Mutations in a minibinder against Caenorhabditis elegans VEM-1

The target was the cytochrome b5 heme-binding domain of VEM-1: MSDMTVEELRKYDGVKNEHILFGLNGTIYDVTRGKGFYGPGKAYGTLAGHDATRALGTMDQNAVSSEWDDHTGISADEQETANEWETQFKFKYLTVGRLV

The starting binder, which served as the first template, was: NISIAELTRRYLRNRALYRAEIAEAERRIREAPSPGSPPALAGRDDIRFIHIMIAPFAKIYMRLLRRKLAQ

This is the structural model for those sequences.
């Protein structure tokens, strides 16, 4: 397990590094297998190397957070949406560590 | 806070993005040298992953829409 800051996470965007990581509810997921969707220039490539909780909760790929705890102000419905995404990700992708 | 119109616009935008990625993968399969060649296999794998990712969007959209219509 490899805990990292959002600054460290930025490197894992499928360009600076071949691995694609993003955060969701404070957990870092390796989504490299999903590069057809999360890779550079792909539909959700904006999430790569970022905390994706707000974007997934709001269904807006441009709502990526500059800070790992910047998902205050999302509604209970939006947080539940992010949690539903995390249920899917926990079974499909490796967990790397925690955002710190 | 989000209106039904904005929620629908977000859902439709996301669906269009998924459909475009599927269409691109289908093109790569069609243009591949053979059905078992690396480009064709990669394209089929991409479609499979995209389908896994789009199922939650439809479910979540319908849940939120039903809540708003009930108010």
């Amino acid at each position: 397990m490899s805990d990292m800051t959002v600054e460290e996470l930025r490197k894992y965007d499928g360009v600076k590094n071949e691995h694609i990581l993003f955060g969701l509810n404070g957990t870092i997921y390796d989504v490299t297998r999903g590069k057809g969707f999360y890779g550079p220039g792909k539909a959700y490539g904006t999430l790569a190397g970022h905390d994706a909780t707000r974007a997934l909760g709001t269904m807006d790929q441009n709502a990526v957070s500059s800070e790992w705890d910047d998902h205050t102000g999302i509604s209970a419905d939006e947080q539940e949406t992010a949690n539903e995404w995390e249920t899917q990700f926990k079974f499909k992708y490796l967990t790397v560590g925690r955002l710190v | 806070n989000i209106s039904i119109a904005e929620l629908t616009r977000r859902y439709l935008r996301n669906r269009a993005l998924y459909r475009a990625e599927i269409a691109e993968a289908e093109r790569r399969i069609r243009e591949a040298p053979s059905p078992g060649s690396p480009p064709a296999l990669a394209g089929r794998d991409d479609i499979r992953f995209i389908h896994i990712m789009i199922a939650p969007f439809a479910k979540i959209y319908m849940r939120l829409l039903r809540r708003k219509l009930a108010q």

All structures and binding outcomes described here were predicted by computation, and none was measured.

The first mutant, R63T, shortened an arginine in the binder's second helix that formed a salt bridge with target E80. The mutation was predicted to be harmless but no improvement, so the template stayed. The mutant could not be placed reliably on the target, leaving that tolerance unexplained.

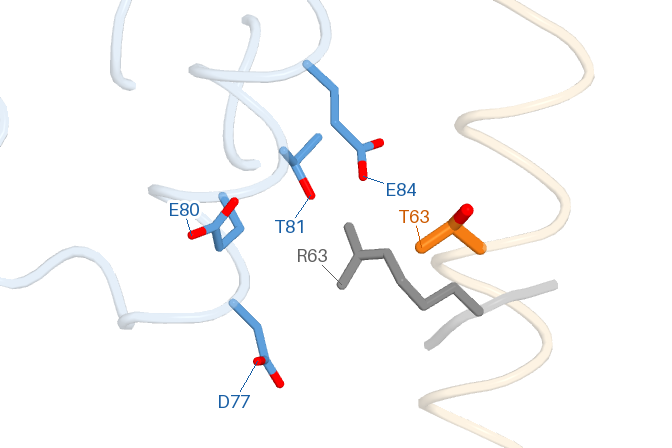
R63T near target E80 and E84, with the old side chain gray, the new one orange and target residues blue. Only one of the repeated predictions is pictured each time, with dashes for its possible hydrogen bonds; the description keeps to bonds found in a majority of the models.

The next mutant combined L7D, at a first-helix leucine that grazed target M59, with M53I, at a second-helix methionine lying against target W85 and F89. Predicted affinity was lower, and both were dropped. No trustworthy pose emerged to show whether the new charge or the branched side chain was responsible.

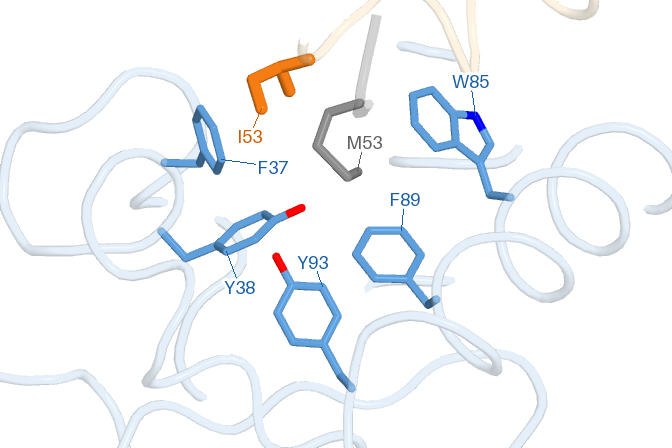
M53I among target F37, W85 and F89.

R13I and E21Q removed two charges from the first helix. Binder R13 had paired with target D60, while binder E21 had paired with target K42 and hydrogen-bonded to the backbone of target A43. By the model, this mutant was less likely to bind, and it was set aside. Its placement was uncertain, though lost charge pairing may have contributed.

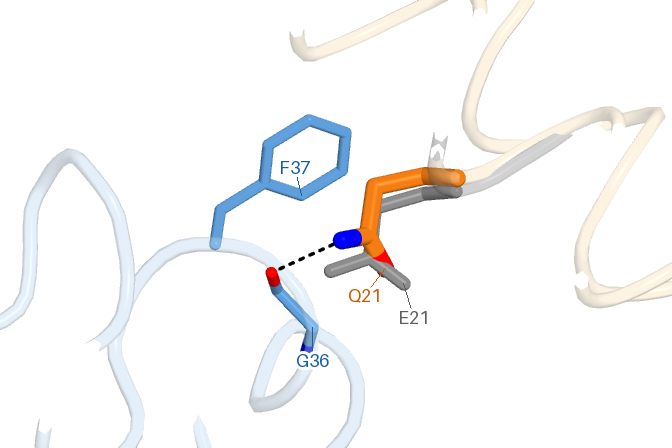
E21Q near target G36 and F37, with the old binder laid onto the new pose.

E21I alone put a hydrocarbon in place of the glutamate that held target K42 and A43. It was predicted to be harmful and was not kept. The new contacts were unresolved, but isoleucine presumably gave up the polar interactions without adequate compensation.

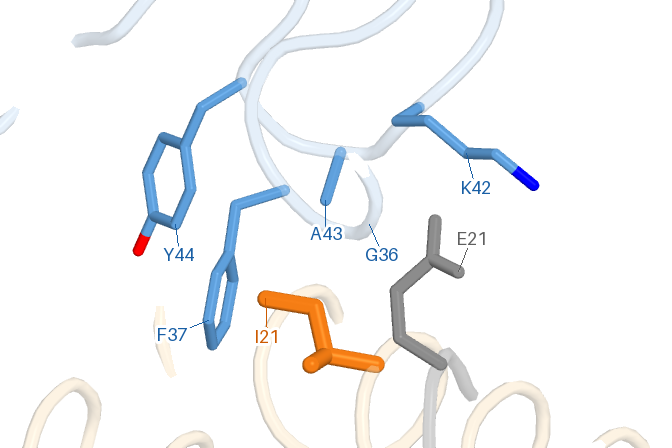
E21I beside target F37, K42 and A43.

K59R exchanged one positive side chain for another at a second-helix position paired with target E84. Predicted affinity hardly moved, and the template kept its lysine. Arginine formed the same salt bridge, suggesting that either residue could supply the charge.

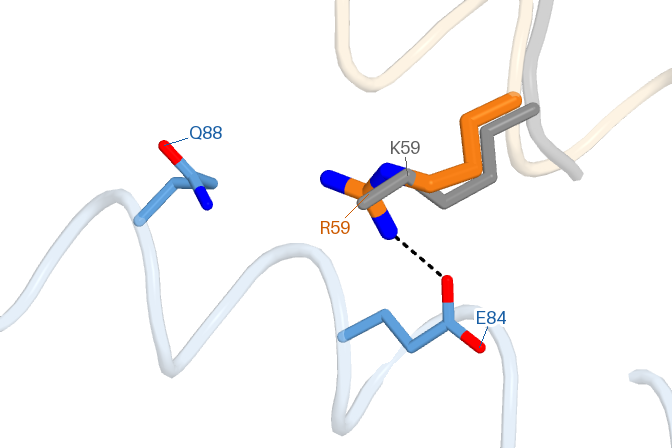
K59R beside target E84 and Q88.

M53A and F57I trimmed two hydrophobic residues of the second helix. The methionine had touched target W85 and F89, and the phenylalanine target Y44, M59 and W85. The model found binding about as likely as before, and the template was unchanged. Without a dependable structure, it was unclear why losing so much bulk cost so little.

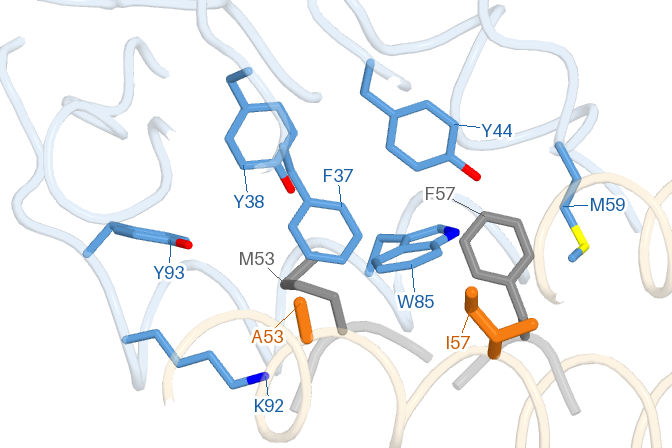
M53A and F57I among target F37, Y44, M59 and W85.

E21I, again removing the partner of target K42, was then paired with F49T, at a second-helix ring resting on target R33. The pair was predicted to be harmful and was discarded. No reliable pose was found, but E21I had been unfavorable alone and could account for the result.

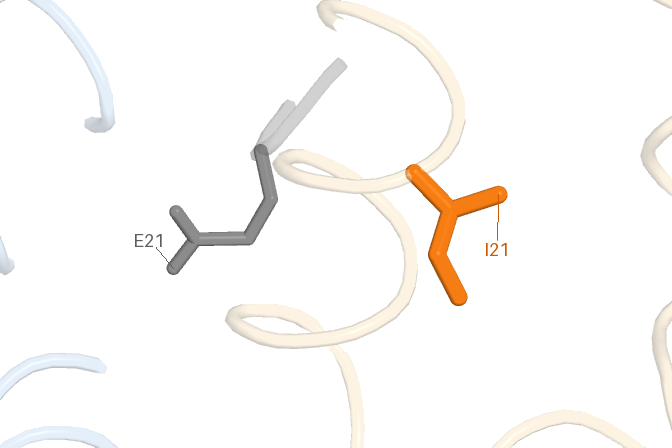
E21I, with the old binder superimposed on the new pose.

N14L replaced a first-helix asparagine that hydrogen-bonded to target Y44 and the backbone of target M59. Predicted affinity fell, so asparagine stayed. The mutant's geometry was uncertain, but leucine is similar in size and its side chain can make neither bond, which probably explains the loss.

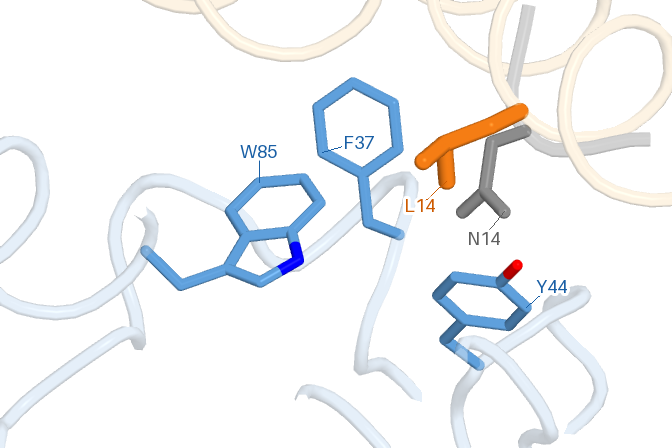
N14L near target F37, Y44 and W85, with the old binder laid onto the new pose.

E21V and P56L changed the glutamate facing target K42 and A43, together with a second-helix proline lying against target W85 and Q88. Predicted affinity was far higher, and this mutant became the template. Binder V21 now met target F37, and binder L56 lay against target E84 and W85. Binder L17 also gained contact with target Y44 and Q61, and binder E24 with target K42. Proline lacks the backbone hydrogen needed for regular helical bonding, so leucine may have steadied the helix, while valine may have suited the aromatic surface it reached. Neither mutation was tested alone, so the credit could not be divided.

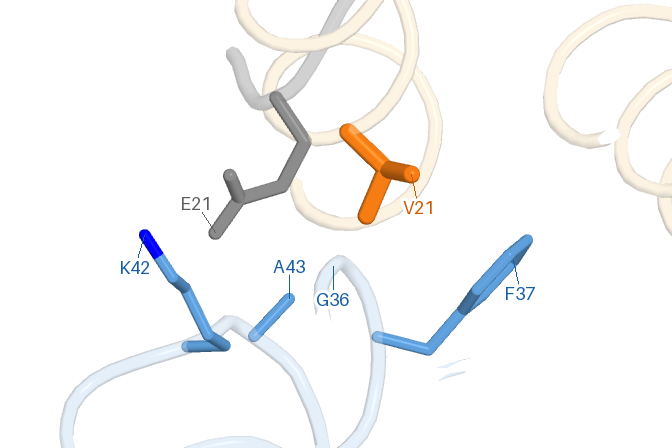
E21V beside target F37, K42 and A43.

R10G and R67Y removed an arginine from each helix. Binder R10 had hydrogen-bonded to the backbone of target T58, and binder R67 had bridged target D77 and E80. The model made this mutant far less likely to bind, and it was rejected. It had no convincing pose, and either lost polar contacts or a helix loosened by glycine could have been the cause.

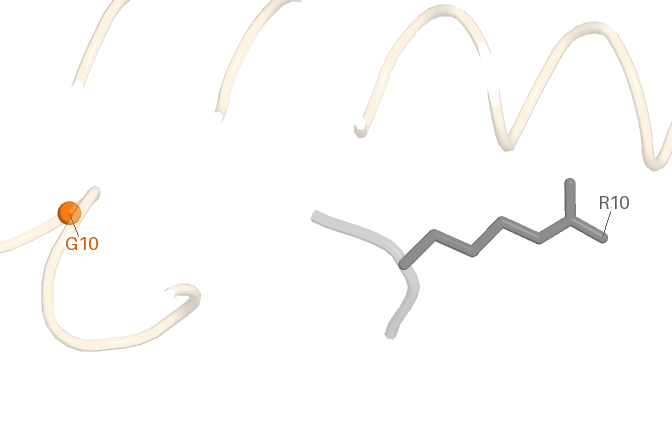
R10G, with the old binder overlaid on the new pose.

F49T was next made alone, in a template where the binder's ring touched target F37, F89 and K92. It was predicted to be helpful and was carried forward. Threonine kept contact with target F37 and K92 and added a hydrogen bond to that lysine. Carrying both a methyl and a hydroxyl group, it plausibly suited a spot where aromatic and charged surfaces meet.

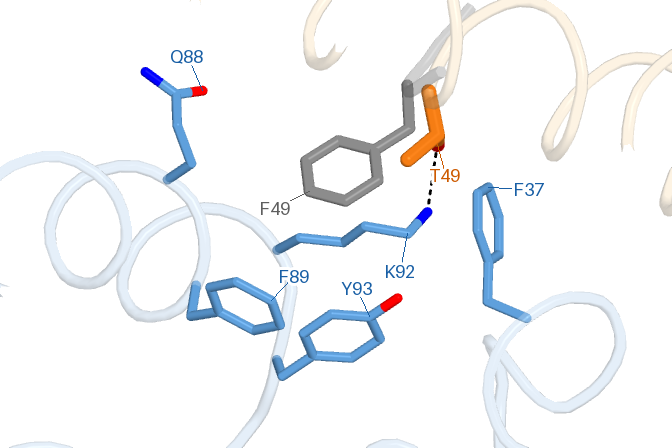
F49T among target F37, F89 and K92.

A20S and E24D altered the first helix, where the alanine had no consistent partner and the glutamate formed a salt bridge with target K42. Predicted affinity rose, and both entered the template. Binder S20 just brushed target A43, while binder D24 preserved the bridge. A shorter acid may hold the lysine with less loss of flexibility, although the two mutations were not separated.

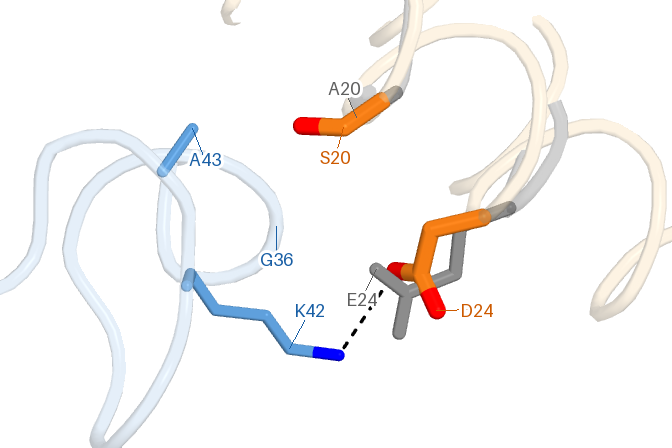
A20S and E24D beside target K42 and A43.

R10F replaced the arginine bonded to target T58, and I60N replaced a second-helix isoleucine nestled among target M59, T81, E84 and W85. Together they were predicted to be very harmful, and neither was kept. The model gave no settled arrangement. Losing the hydrogen bond and putting an amide into a largely hydrophobic contact were both plausible costs.

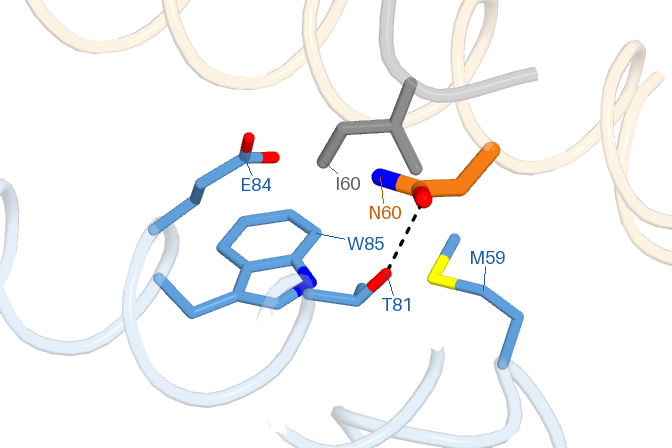
I60N among target M59, T81, E84 and W85.

R63D and R67N changed the second-helix arginines that between them paired with target D77, E80 and E84. Binding became less likely by the model, so the arginines remained. Binder D63 sat close to the similarly charged target E84, and binder N67 scarcely reached target D77. This acidic patch appeared to favor some positive charge opposite it, even though R63T had been tolerated earlier.

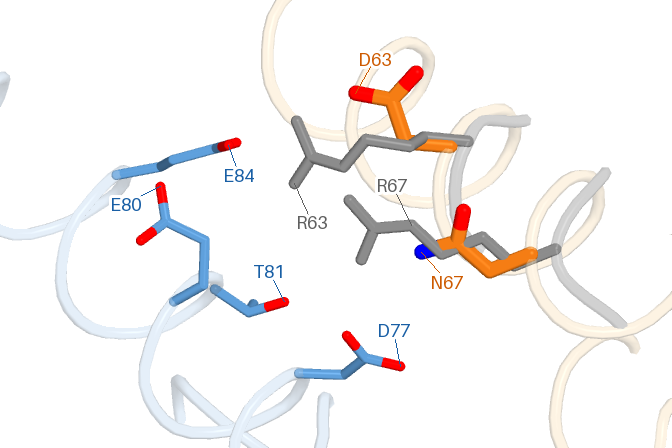
R63D and R67N facing target D77, E80 and E84.

R10H and L56V shortened the binder's contact with target T58 and its contact with target E84 and W85, respectively. Predicted affinity dropped sharply, and the template stood. Valine still touched target W85, but histidine made only glancing contacts and lost the backbone bond. Binder N14 also lost its hydrogen bonds and binder R13 its salt bridge, suggesting a disturbed polar network along the first helix, though a cost from valine could not be excluded.

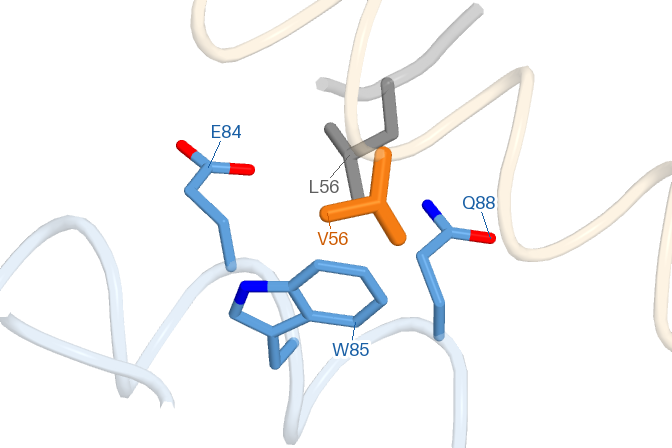
L56V beside target E84, W85 and Q88.

D45E lengthened a second-helix acid paired with target R33 and K92, while L56I reshaped the leucine against target E84 and W85. The combination was predicted to be harmless, without a gain, and was not adopted. Glutamate retained the bridge to target K92, and isoleucine touched target W85 and Q88. Preserving charge and hydrophobic character was apparently enough.

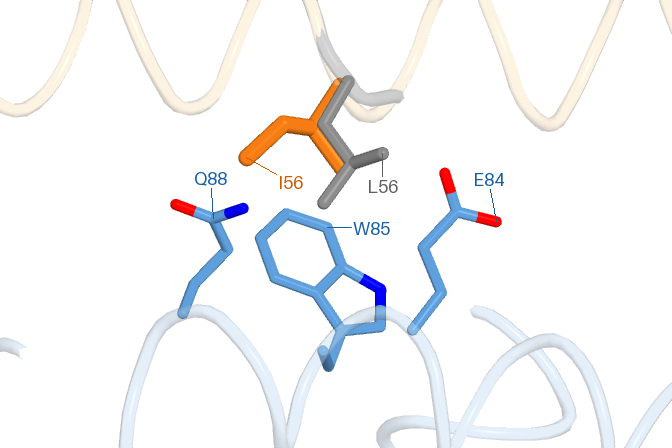
L56I beside target E84, W85 and Q88.

R13I removed the binder's salt bridge to target D60, and M53N replaced the methionine lying against target F37 and W85. The mutant had lower predicted affinity and was dropped. Isoleucine only grazed target Q61, and asparagine touched target W85 but no longer target F37. Since alanine had been tolerated at binder position 53 in an earlier double mutant, polarity beside these rings seemed a likelier problem than lost size.

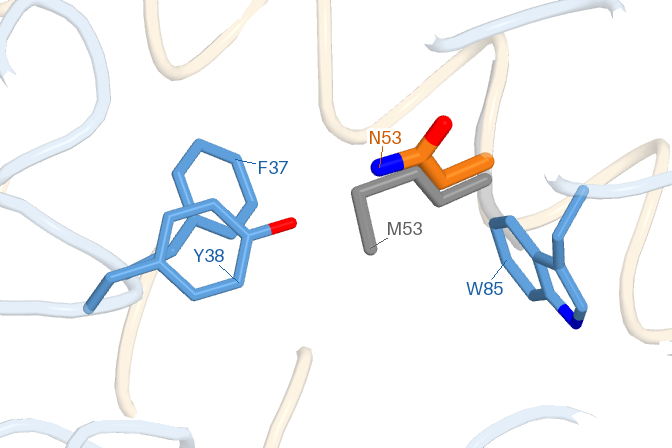
M53N among target F37, Y38 and W85.

F57L removed a binder ring that contacted target M59 and W85. Predicted affinity was essentially unchanged, and phenylalanine was retained. Leucine still met target W85, and binder Y18 gained contact with target F37 and W85, perhaps compensating for the smaller side chain.

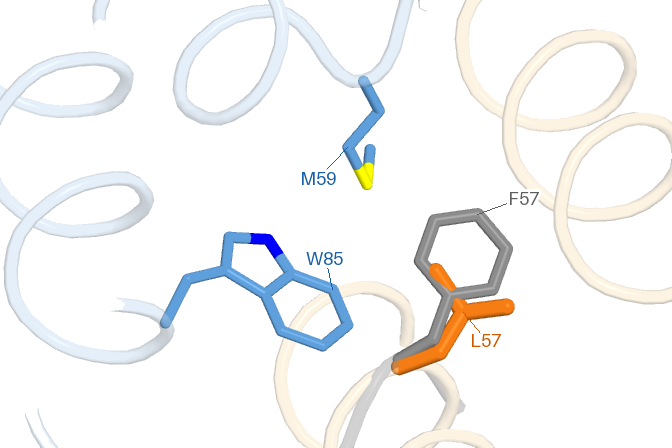
F57L beside target M59 and W85.

R13I and F57L together replaced the partner of target D60 and the ring against target M59 and W85. By the model, binding was about equally likely, and the template stayed. Isoleucine skimmed target Q61, and leucine again rested on target W85. The salt bridge thus seemed dispensable, pointing to M53N as the likelier cause of the loss when it accompanied R13I.

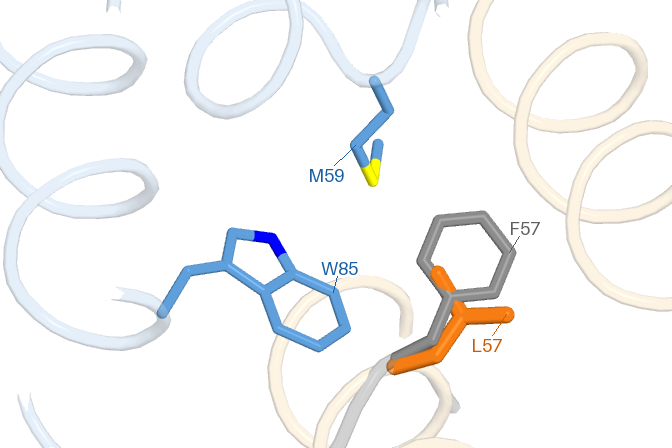
F57L in the double mutant, beside target M59 and W85.

The best design carried A20S, E21V, E24D, F49T and P56L, and had a confidently modelled interface and far higher predicted affinity than the start: NISIAELTRRYLRNRALYRSVIADAERRIREAPSPGSPPALAGRDDIRTIHIMIALFAKIYMRLLRRKLAQ

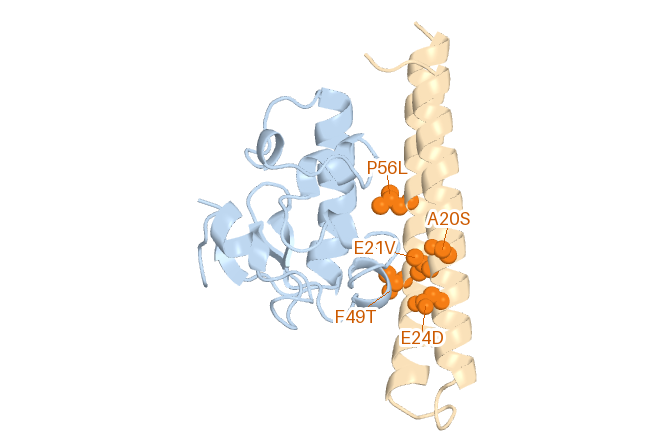
The final complex, with the target pale blue, the binder pale orange and side chains that differ from the start as orange spheres.

The predictions favor a binder that covers target F37, M59 and W85 with hydrophobic side chains, here at binder positions 21, 53, 56, 57 and 60. Leucine or isoleucine served at 56, and phenylalanine or leucine at 57. The largest predicted gain came when valine at 21 accompanied the replacement of proline at 56.

Around that core, the predictions favor specific polar partners. Binder N14 bonded to target Y44 and M59, binder T49 to target K92, and binder R10 to target T58. Every mutant lacking R10 fared far worse in the model, although each carried a second mutation. Acids at binder positions 24 and 45 matched target K42 and K92, while arginines at 63 and 67 matched the target's acidic helix. The model argues against a hydrophobic replacement for binder N14 and, less directly through double mutants, against proline at binder position 56, polar residues at 53 or 60, and negative charge facing target E84.